# Editing an antibody against a DUF4019 protein

The starting design is an antibody Fv modelled against a DUF4019 domain-containing protein from a Gammaproteobacteria bacterium. Its heavy chain (HC) lays CDR-H2 between a target helix and strand, while its light chain (LC) meets the target farther along.

Target: MSVKCLKSGFAHICLFAAMFMLLACEKTLEVDPNEVAGSFYTHLKNKDFEAASQMLSEGILGTASRQRWIDFMANVQTDLGGLKNIRIRNVETNTVRAGRMFTFDVSGQYENGNSAETLTLFQSLSASDLEIVSYVVKANGLKAVVPY

Starting design: VH: DVQLQESGPSLVKPSQTLSLTCSVTGDSITGGLASWIRKFPGNRLEYMGFVYLDILLFYNPSLKSRISITRDTSKNQYYLDLNSVTTEDTATYYCANNRADYWGQGTLVTVSA VL: DIVLTQSPATLSVTPGNSVSLSCRASQSIGNALHWYQQKSHESPRLLIKYASELASGIPSRFSGSGSGTDFTLSINSVETEDFGMYFCQQTWRSPSTFGGGTKLEIK

Backbone model:
């Protein structure tokens, strides 16, 4: 795990500041957020909803069971047809006290319609990996409801 | 040992489609991500877009709907199509891997009548 | 779009001296700033990722610092091979954007 810190110049001056700076430093991300997003959507395209659900964070699974999330992902494609591809409209990074967030604003192309979707990935301060903390789908004809 | 090499026409007429190929050696592109970046006269760089696993696409809004990025894993190649070109599309075009660790050598494309 | 402003546009230096190149972002970009070198007739080469992490194979005379809006690339004891163009890039918000570049030339 790589940790990036602001340089302080001198070791003796940094003893107290180094502890504080380490607590404030942003972790170097060891995995490409685009690859994580792509892996998630590949699972969805292949209708491997169990595999997609394994990428969900403990936090998101605190709002609804893994099975409810599996059912939601499956029902999106029941309502809209099979997923064909995802077009990124915007990706934004935010640093928060608990870590770093990557928000993907995308359009989904499905057999029977298009969607506006948001996928949020999170790297905690102690991790080099990303997990899904939010997955939202909006589309005409979508009956499935995000299980928050 | 991954190497990327751009190829295609060096001269394209206005209103035509610019088509470029990025040939990759030293690794399979099946699991890879590739980007296209261009450098205008005057050294301004523009990130054009990427494709990942045929599922995840990004196109810079500045290119509107003129851009298409695709791949053929059997040929280990990525492709850039830019339609309806104008002289303002004259640039050196690069392909690069994810995180831009490896860039191709670049290919100069001139758009001129 | 996030604008990156590099200064100076041209920096003349005698080999052996140290220099600093500036990149300023139009809004906070955390540490999501990367530095590239492009010598004449070559493709860009990644030097620094995430403001301060030295890329693989890059000499330790290169270093980066900053966060938020103000970033600096430092070259300690410039060598003749270091002359060329330097670009910064942000990956905080799409589309990713580049600075206008700083030309490092021999004095």
């Amino acid at each position: 795990m790589s940790v990036k810190c602001l340089k302080s110049g001198f070791a003796h001056i940094c003893l107290f500041a180094a502890m504080f700076m380490l607590l404030a430093c942003e972790k170097t991300l060891e995995v490409d957020p685009n690859e994580v997003a792509g892996s998630f959507y590949t699972h969805l395209k292949n209708k491997d909803f169990e595999a997609a659900s394994q990428m969900l964070s403990e936090g998101i699974l605190g709002t609804a069971s893994r099975q409810r999330w599996i059912d939601f992902m499956a029902n999106v494609q029941t309502d809209l047809g099979g997923l064909k591809n995802i077009r990124i409209r915007n990706v934004e990074t935010n640093t928060v006290r608990a870590g770093r967030m990557f928000t993907f604003d995308v359009s989904g192309q499905y057999e029977n319609g298009n969607s506006a979707e948001t996928l949020t990935l999170f790297q905690s301060l102690s991790a080099s990996d990303l997990e899904i903390v939010s997955y939202v789908v909006k589309a005409n004809g979508l009956k499935a409801v995000v299980p928050y | 040992d991954v190497q990327l090499q751009e190829s295609g026409p060096s001269l394209v007429k206005p209103s035509q489609t610019l088509s470029l190929t990025c040939s990759v050696t030293g690794d399979s592109i099946t699991g890879g991500l590739a980007s296209w970046i261009r450098k205008f006269p005057g050294n301004r760089l523009e990130y054009m877009g990427f494709v990942y696993l045929d599922i995840l696409l990004f196109y810079n809004p500045s290119l509107k709907s003129r851009i298409s990025i695709t791949r053929d894993t059997s040929k280990n190649q990525y492709y850039l199509d830019l339609n309806s070109v104008t002289t303002e599309d004259t640039a050196t075009y690069y392909c690069a891997n994810n995180r831009a660790d490896y860039w191709g050598q670049g290919t100069l494309v001139t758009v001129s009548a | 779009d996030i604008v990156l402003t590099q200064s100076p546009a041209t920096l003349s230096v005698t080999p052996g001296n140290s220099v600093s190149l500036s990149c300023r972002a139009s809004q906070s970009i955390g540490n999501a700033l990367h530095w590239y070198q492009q010598k004449s007739h070559e493709s860009p080469r990644l030097l620094i990722k995430y403001a301060s992490e030295l890329a693989s194979g890059i000499p330790s005379r290169f270093s980066g610092s900053g966060s938020g809006t103000d970033f600096t690339l430092s070259i300690n004891s410039v060598e003749t091979e270091d002359f060329g163009m330097y670009f910064c890039q942000q990956t905080w918000r799409s589309p990713s954007t580049f600075g206008g570049g700083t030309k490092l030339e021999i004095k």

Numbering is sequential along each chain; residues without an HC or LC label belong to the target. HC I55 and HC L57 pair their backbones with the strand at I86 and I88, and HC L56 nestles between those residues and the helix. LC W92 and LC S94 hydrogen-bond to T93 and V91, respectively.

Each mutant is built on the running best, and its edits carry forward only where stated. All structures and effects on binding are computed, not measured.

## CDR-H2 and the light-chain loops

With LC N31->F / LC Y50->D / LC S94->I, the binder is predicted to bind far less avidly. LC N31 originally hydrogen-bonds to R100, LC S94 does so to N90 and V91, and LC Y50 only grazes the target. Losing polar side chains may hurt, but the mutant has no reliable pose to confirm it.

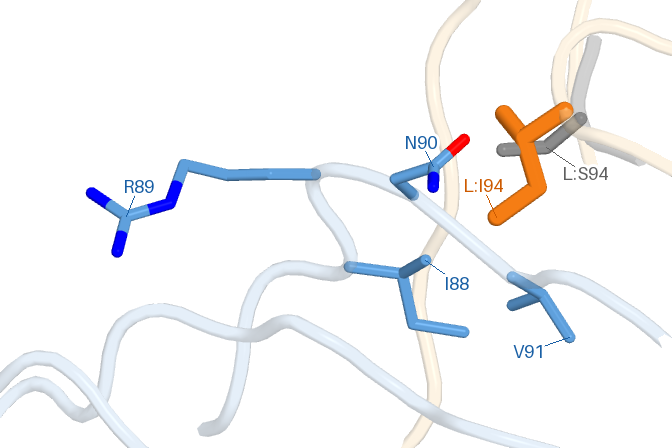
LC S94->I overlaid on the earlier pose near N90 and V91, with the old side chain gray, the new orange and target residues blue. Each close-up shows one of several predicted models, with close polar atoms joined by dashes; the text counts only contacts that most of the models share.

For HC L56->R / LC N31->R, we'd expect binding to be much weaker than the running best's. No dependable pose emerges. Arginine plausibly fits poorly in leucine's niche among A37, G38, I86 and I88, and the light-chain edit could put a positive charge beside R100.

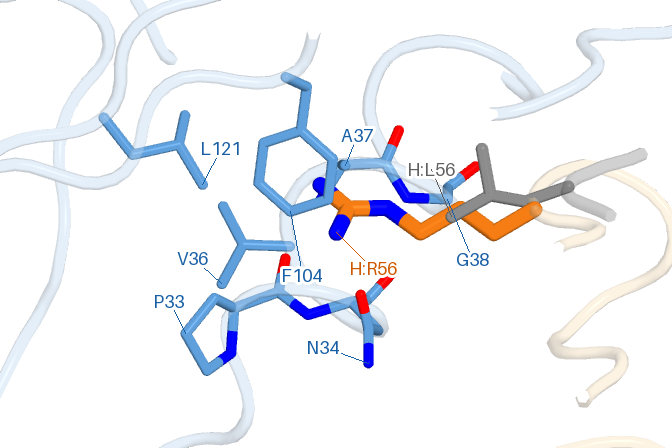
HC L56->R overlaid on the earlier pose near N34, A37 and G38.

Mutant HC D54->P / LC R93->Q has sharply diminished predicted binding. Both original residues merely brush the target, and the mutant cannot be placed reliably, so contacts don't explain the loss. Proline might distort the CDR-H2 turn.

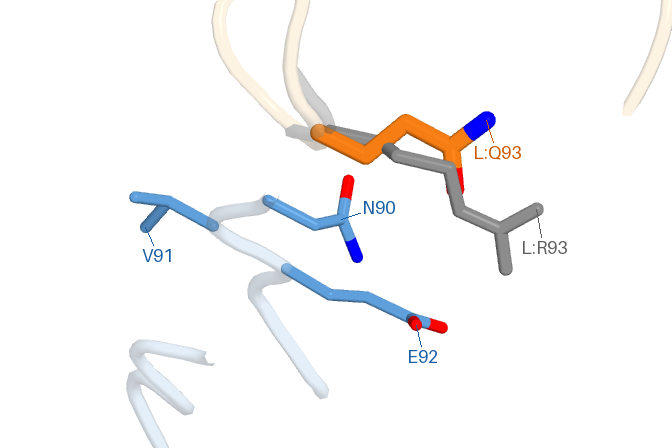
LC R93->Q overlaid on the earlier pose beside N90, V91 and E92.

Against the target, HC I55->V is predicted to perform worse than the running best. Valine keeps the backbone bond to I86 and touches T42, and HC D54 gains a hydrogen bond to K45. However, the shorter side chain loses L83 and N85, which may matter in this setting.

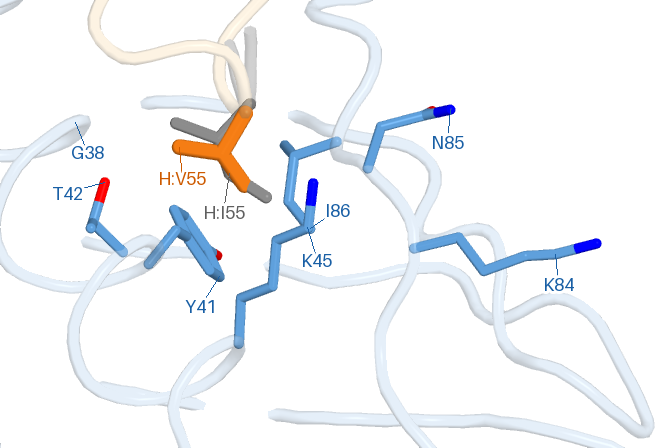
HC I55->V among Y41, T42, K45, N85 and I86.

## CDR-H3 and the helix

If HC L56->T / HC R99->I / LC R93->L goes ahead, the running best is expected to remain by far the better binder. The mutant's pose is unresolved. Both arginines start with only marginal contact, so a small, polar threonine in leucine's niche is one suspect, though no edit is isolated.

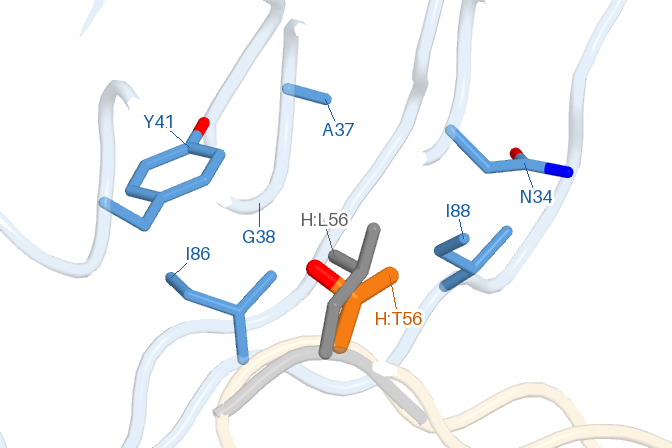
HC L56->T overlaid on the earlier pose near A37, G38, I86 and I88.

With HC R99->F alone, the modelled binder binds far less avidly. Arginine skims E30, V31 and D32, while the mutant finds no convincing pose. A bulky aromatic ring may suit this acidic loop poorly.

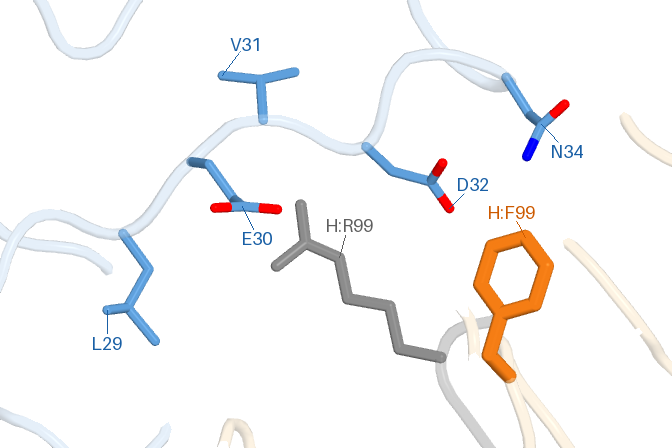
HC R99->F beside E30, V31 and D32.

For HC Y59->F / HC R99->L, we'd expect binding on par with the running best's, and neither edit is kept. Phenylalanine rests against R87 as tyrosine does, and leucine makes no lasting contact. The arginine's charge thus looks dispensable here, suggesting that the previous mutant suffers from the ring itself.

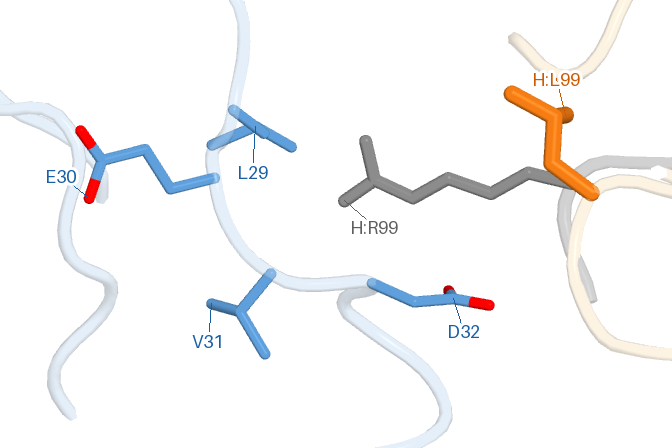
HC R99->L near L29, E30, V31 and D32.

Mutant HC F50->W / HC Y52->T / HC R99->K shows greatly diminished computed binding. In the running best, HC F50 covers N34 and I88, and HC Y52 lies against E35 and G38. Enlarging one ring and removing the other could spoil that fit, but there is no trustworthy new pose to check.

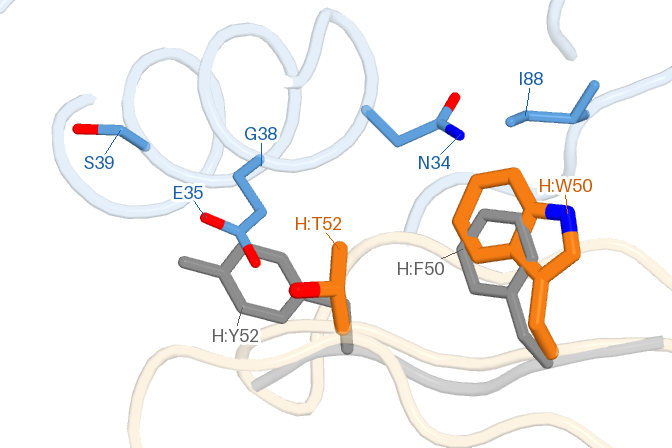
HC Y52->T and HC F50->W with N34, E35, G38 and I88.

## Along the target's strands

If HC L57->E / LC G30->L / LC S94->M goes ahead, the running best is predicted to be far outperformed, so all three edits carry forward. Glutamate preserves the backbone pairing while adding a salt bridge to R87 and a hydrogen bond to N85. Leucine reaches R100, where glycine offers no steady contact. Methionine trades serine's hydrogen bonds for nonpolar packing against I88 and V91. Each is a plausible contributor, and their shares can't be separated.

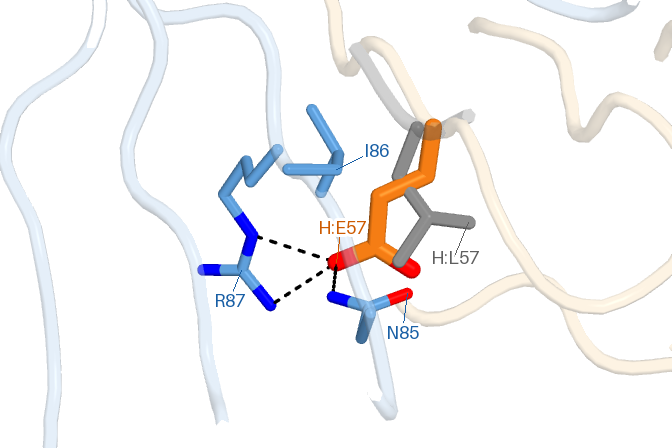
HC L57->E alongside N85, I86 and R87.

With HC Y59->F / LC W92->H, the binder is expected to bind less avidly than the new running best. Phenylalanine again keeps R87. Tryptophan spans T93, R100 and F102, whereas histidine reaches only T93, and the pose shifts. The smaller ring is the likelier cause, since HC Y59->F appears in an earlier neutral mutant.

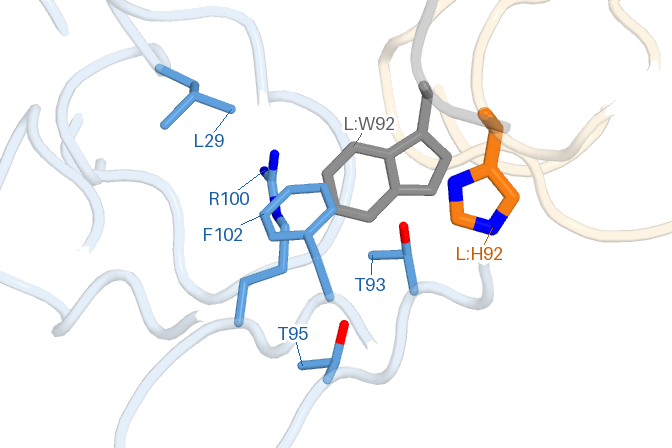
LC W92->H near T93, R100 and F102.

For HC D54->G / LC N31->G, we'd expect far weaker binding than the running best's. The backbone hydrogen bond from HC D54 to K45 disappears, and the packing of LC N31 against T28 fades. Glycines may also make both loops too flexible.

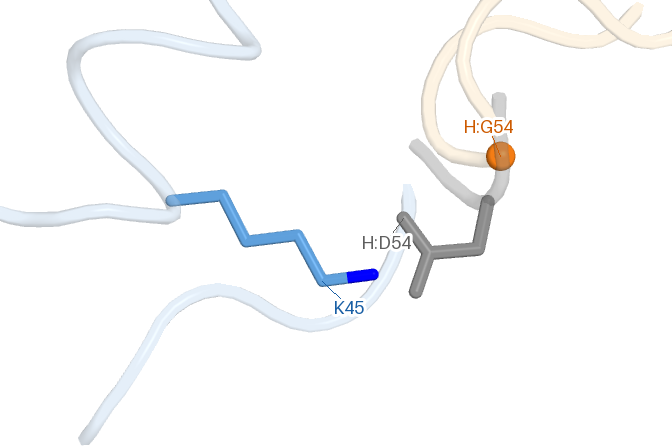
HC D54->G beside K45.

Mutant HC I55->V, now on the updated design, has enhanced predicted binding and is kept. Valine holds Y41, T42, K45 and the backbone bond to I86 while giving up L83 and N85, much as before. Local contacts therefore don't explain the reversal. Elsewhere, LC E53 no longer sits close to the like-charged E30, which may help.

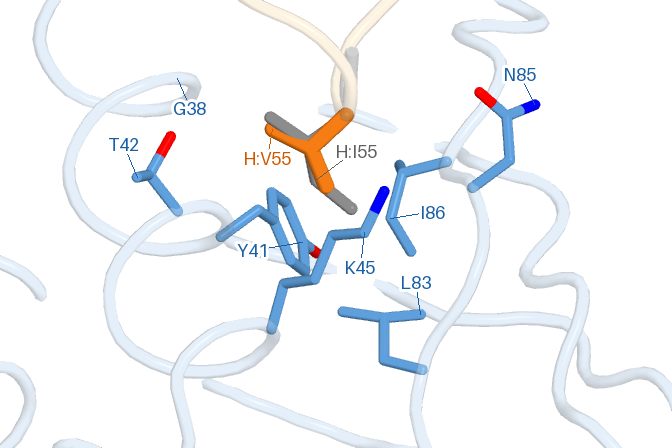
HC I55->V with Y41, T42, K45, L83 and I86.

Against the target, LC M94->K is predicted to perform far worse than the running best. Lysine still touches I88 and V91 and adds a hydrogen bond to N34, but HC L33 and HC Y52 lose helix contacts. Placing a charge beside nonpolar side chains probably costs more than the new bond returns.

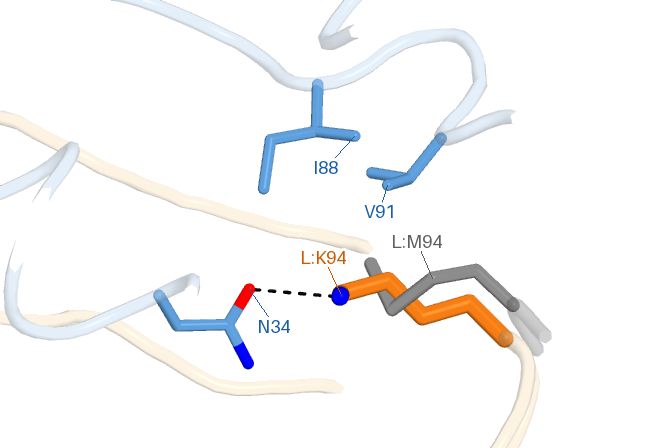
LC M94->K among N34, I88 and V91.

## Around the acidic loop and helix

If LC E53->T / LC R93->N goes ahead, we'd expect the running best to be outperformed, and both edits are kept. Threonine gives up glutamate's hydrogen bond to S2, while asparagine retains a bond to T93. LC N31 gains hydrogen bonds to T28 and the L29 backbone. Removing a negative charge near the acidic loop may help CDR-L1 settle, though neither edit is tested alone.

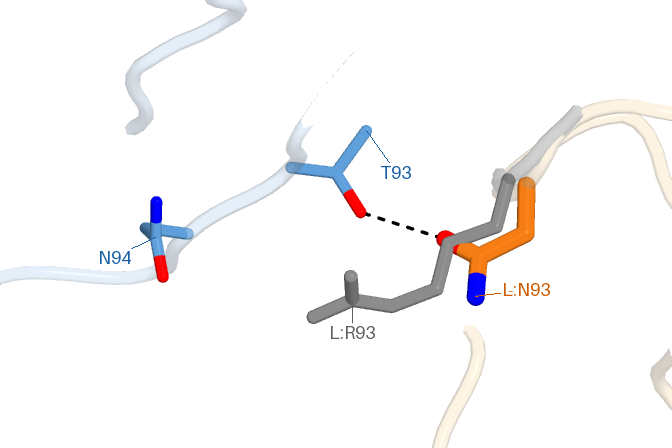
LC R93->N beside T93 and N94.

With HC L33->Y / HC V55->W, the binder is predicted to bind less avidly. Tyrosine hydrogen-bonds to D32 and N34 but drops leucine's contact with E35, and tryptophan adds N85 to valine's contacts. The pose shifts, costing other CDR-H2 residues their interactions with S39, T42 and K45. The extra bulk may displace the loop along the helix.

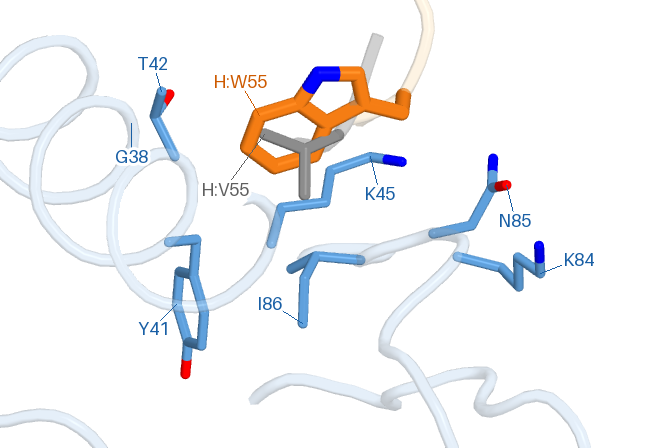
HC V55->W near Y41, T42, K45 and N85.

For HC F58->Y / LC S96->K, we'd expect binding to be stronger than the running best's, and both edits stay. Tyrosine keeps phenylalanine's contact with I88. Lysine forms a salt bridge to D32 from a previously idle position, and HC N98 gains a hydrogen bond to E35. Charge pairing is an appealing explanation, but the tyrosine may contribute too.

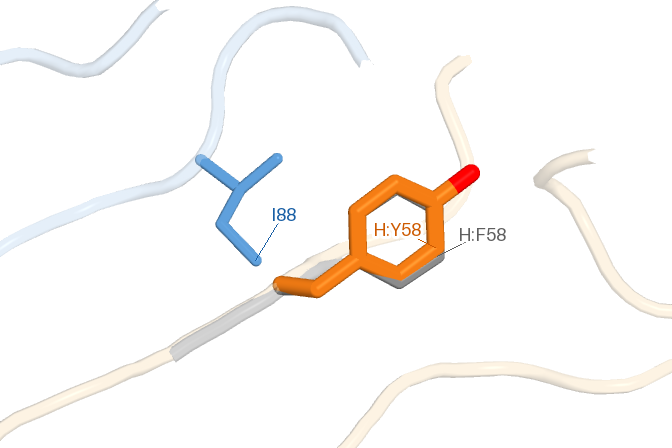
HC F58->Y against I88.

## What this target wants

The overall best design carries HC I55->V / HC L57->E / HC F58->Y and LC G30->L / LC E53->T / LC R93->N / LC S94->M / LC S96->K. It is predicted to bind far better than the start, with a confidently modelled interface.

Final design: VH: DVQLQESGPSLVKPSQTLSLTCSVTGDSITGGLASWIRKFPGNRLEYMGFVYLDVLEYYNPSLKSRISITRDTSKNQYYLDLNSVTTEDTATYYCANNRADYWGQGTLVTVSA VL: DIVLTQSPATLSVTPGNSVSLSCRASQSILNALHWYQQKSHESPRLLIKYASTLASGIPSRFSGSGSGTDFTLSINSVETEDFGMYFCQQTWNMPKTFGGGTKLEIK

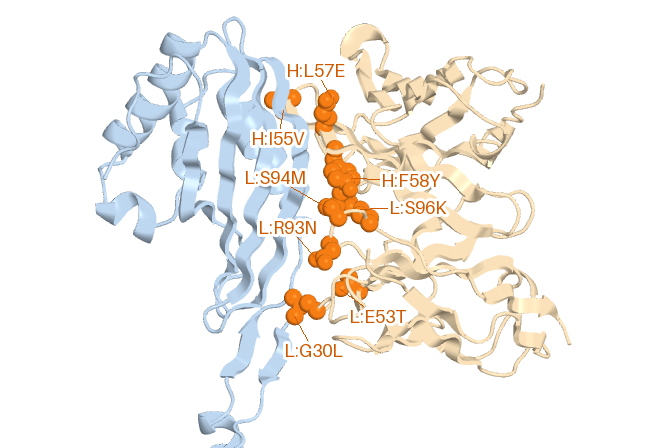
The final complex, with the target pale blue, the binder pale orange and side chains that differ from the start as orange spheres.

The predictions favor a CDR-H2 that pairs its backbone with I86 and I88, with leucine at HC 56 and aromatics at HC 50, 52, 58 and 59. Valine suits HC 55, but only in the edited background. On the light chain, they favor a broad ring at LC 92 against R100 and F102, nonpolar side chains at LC 30 and 94, and hydrogen-bonding asparagines at LC 31 and 93.

Complementary charges surround this core: HC D54 meets K45, HC E57 meets R87, HC R99 meets E35 and LC K96 meets D32.

The clearest things to avoid, from single edits, are phenylalanine at HC 99 and lysine at LC 94. Combined edits also caution against polar residues at HC 56, proline or glycine at HC 54, a smaller ring at LC 92 and added bulk at HC 33 and 55.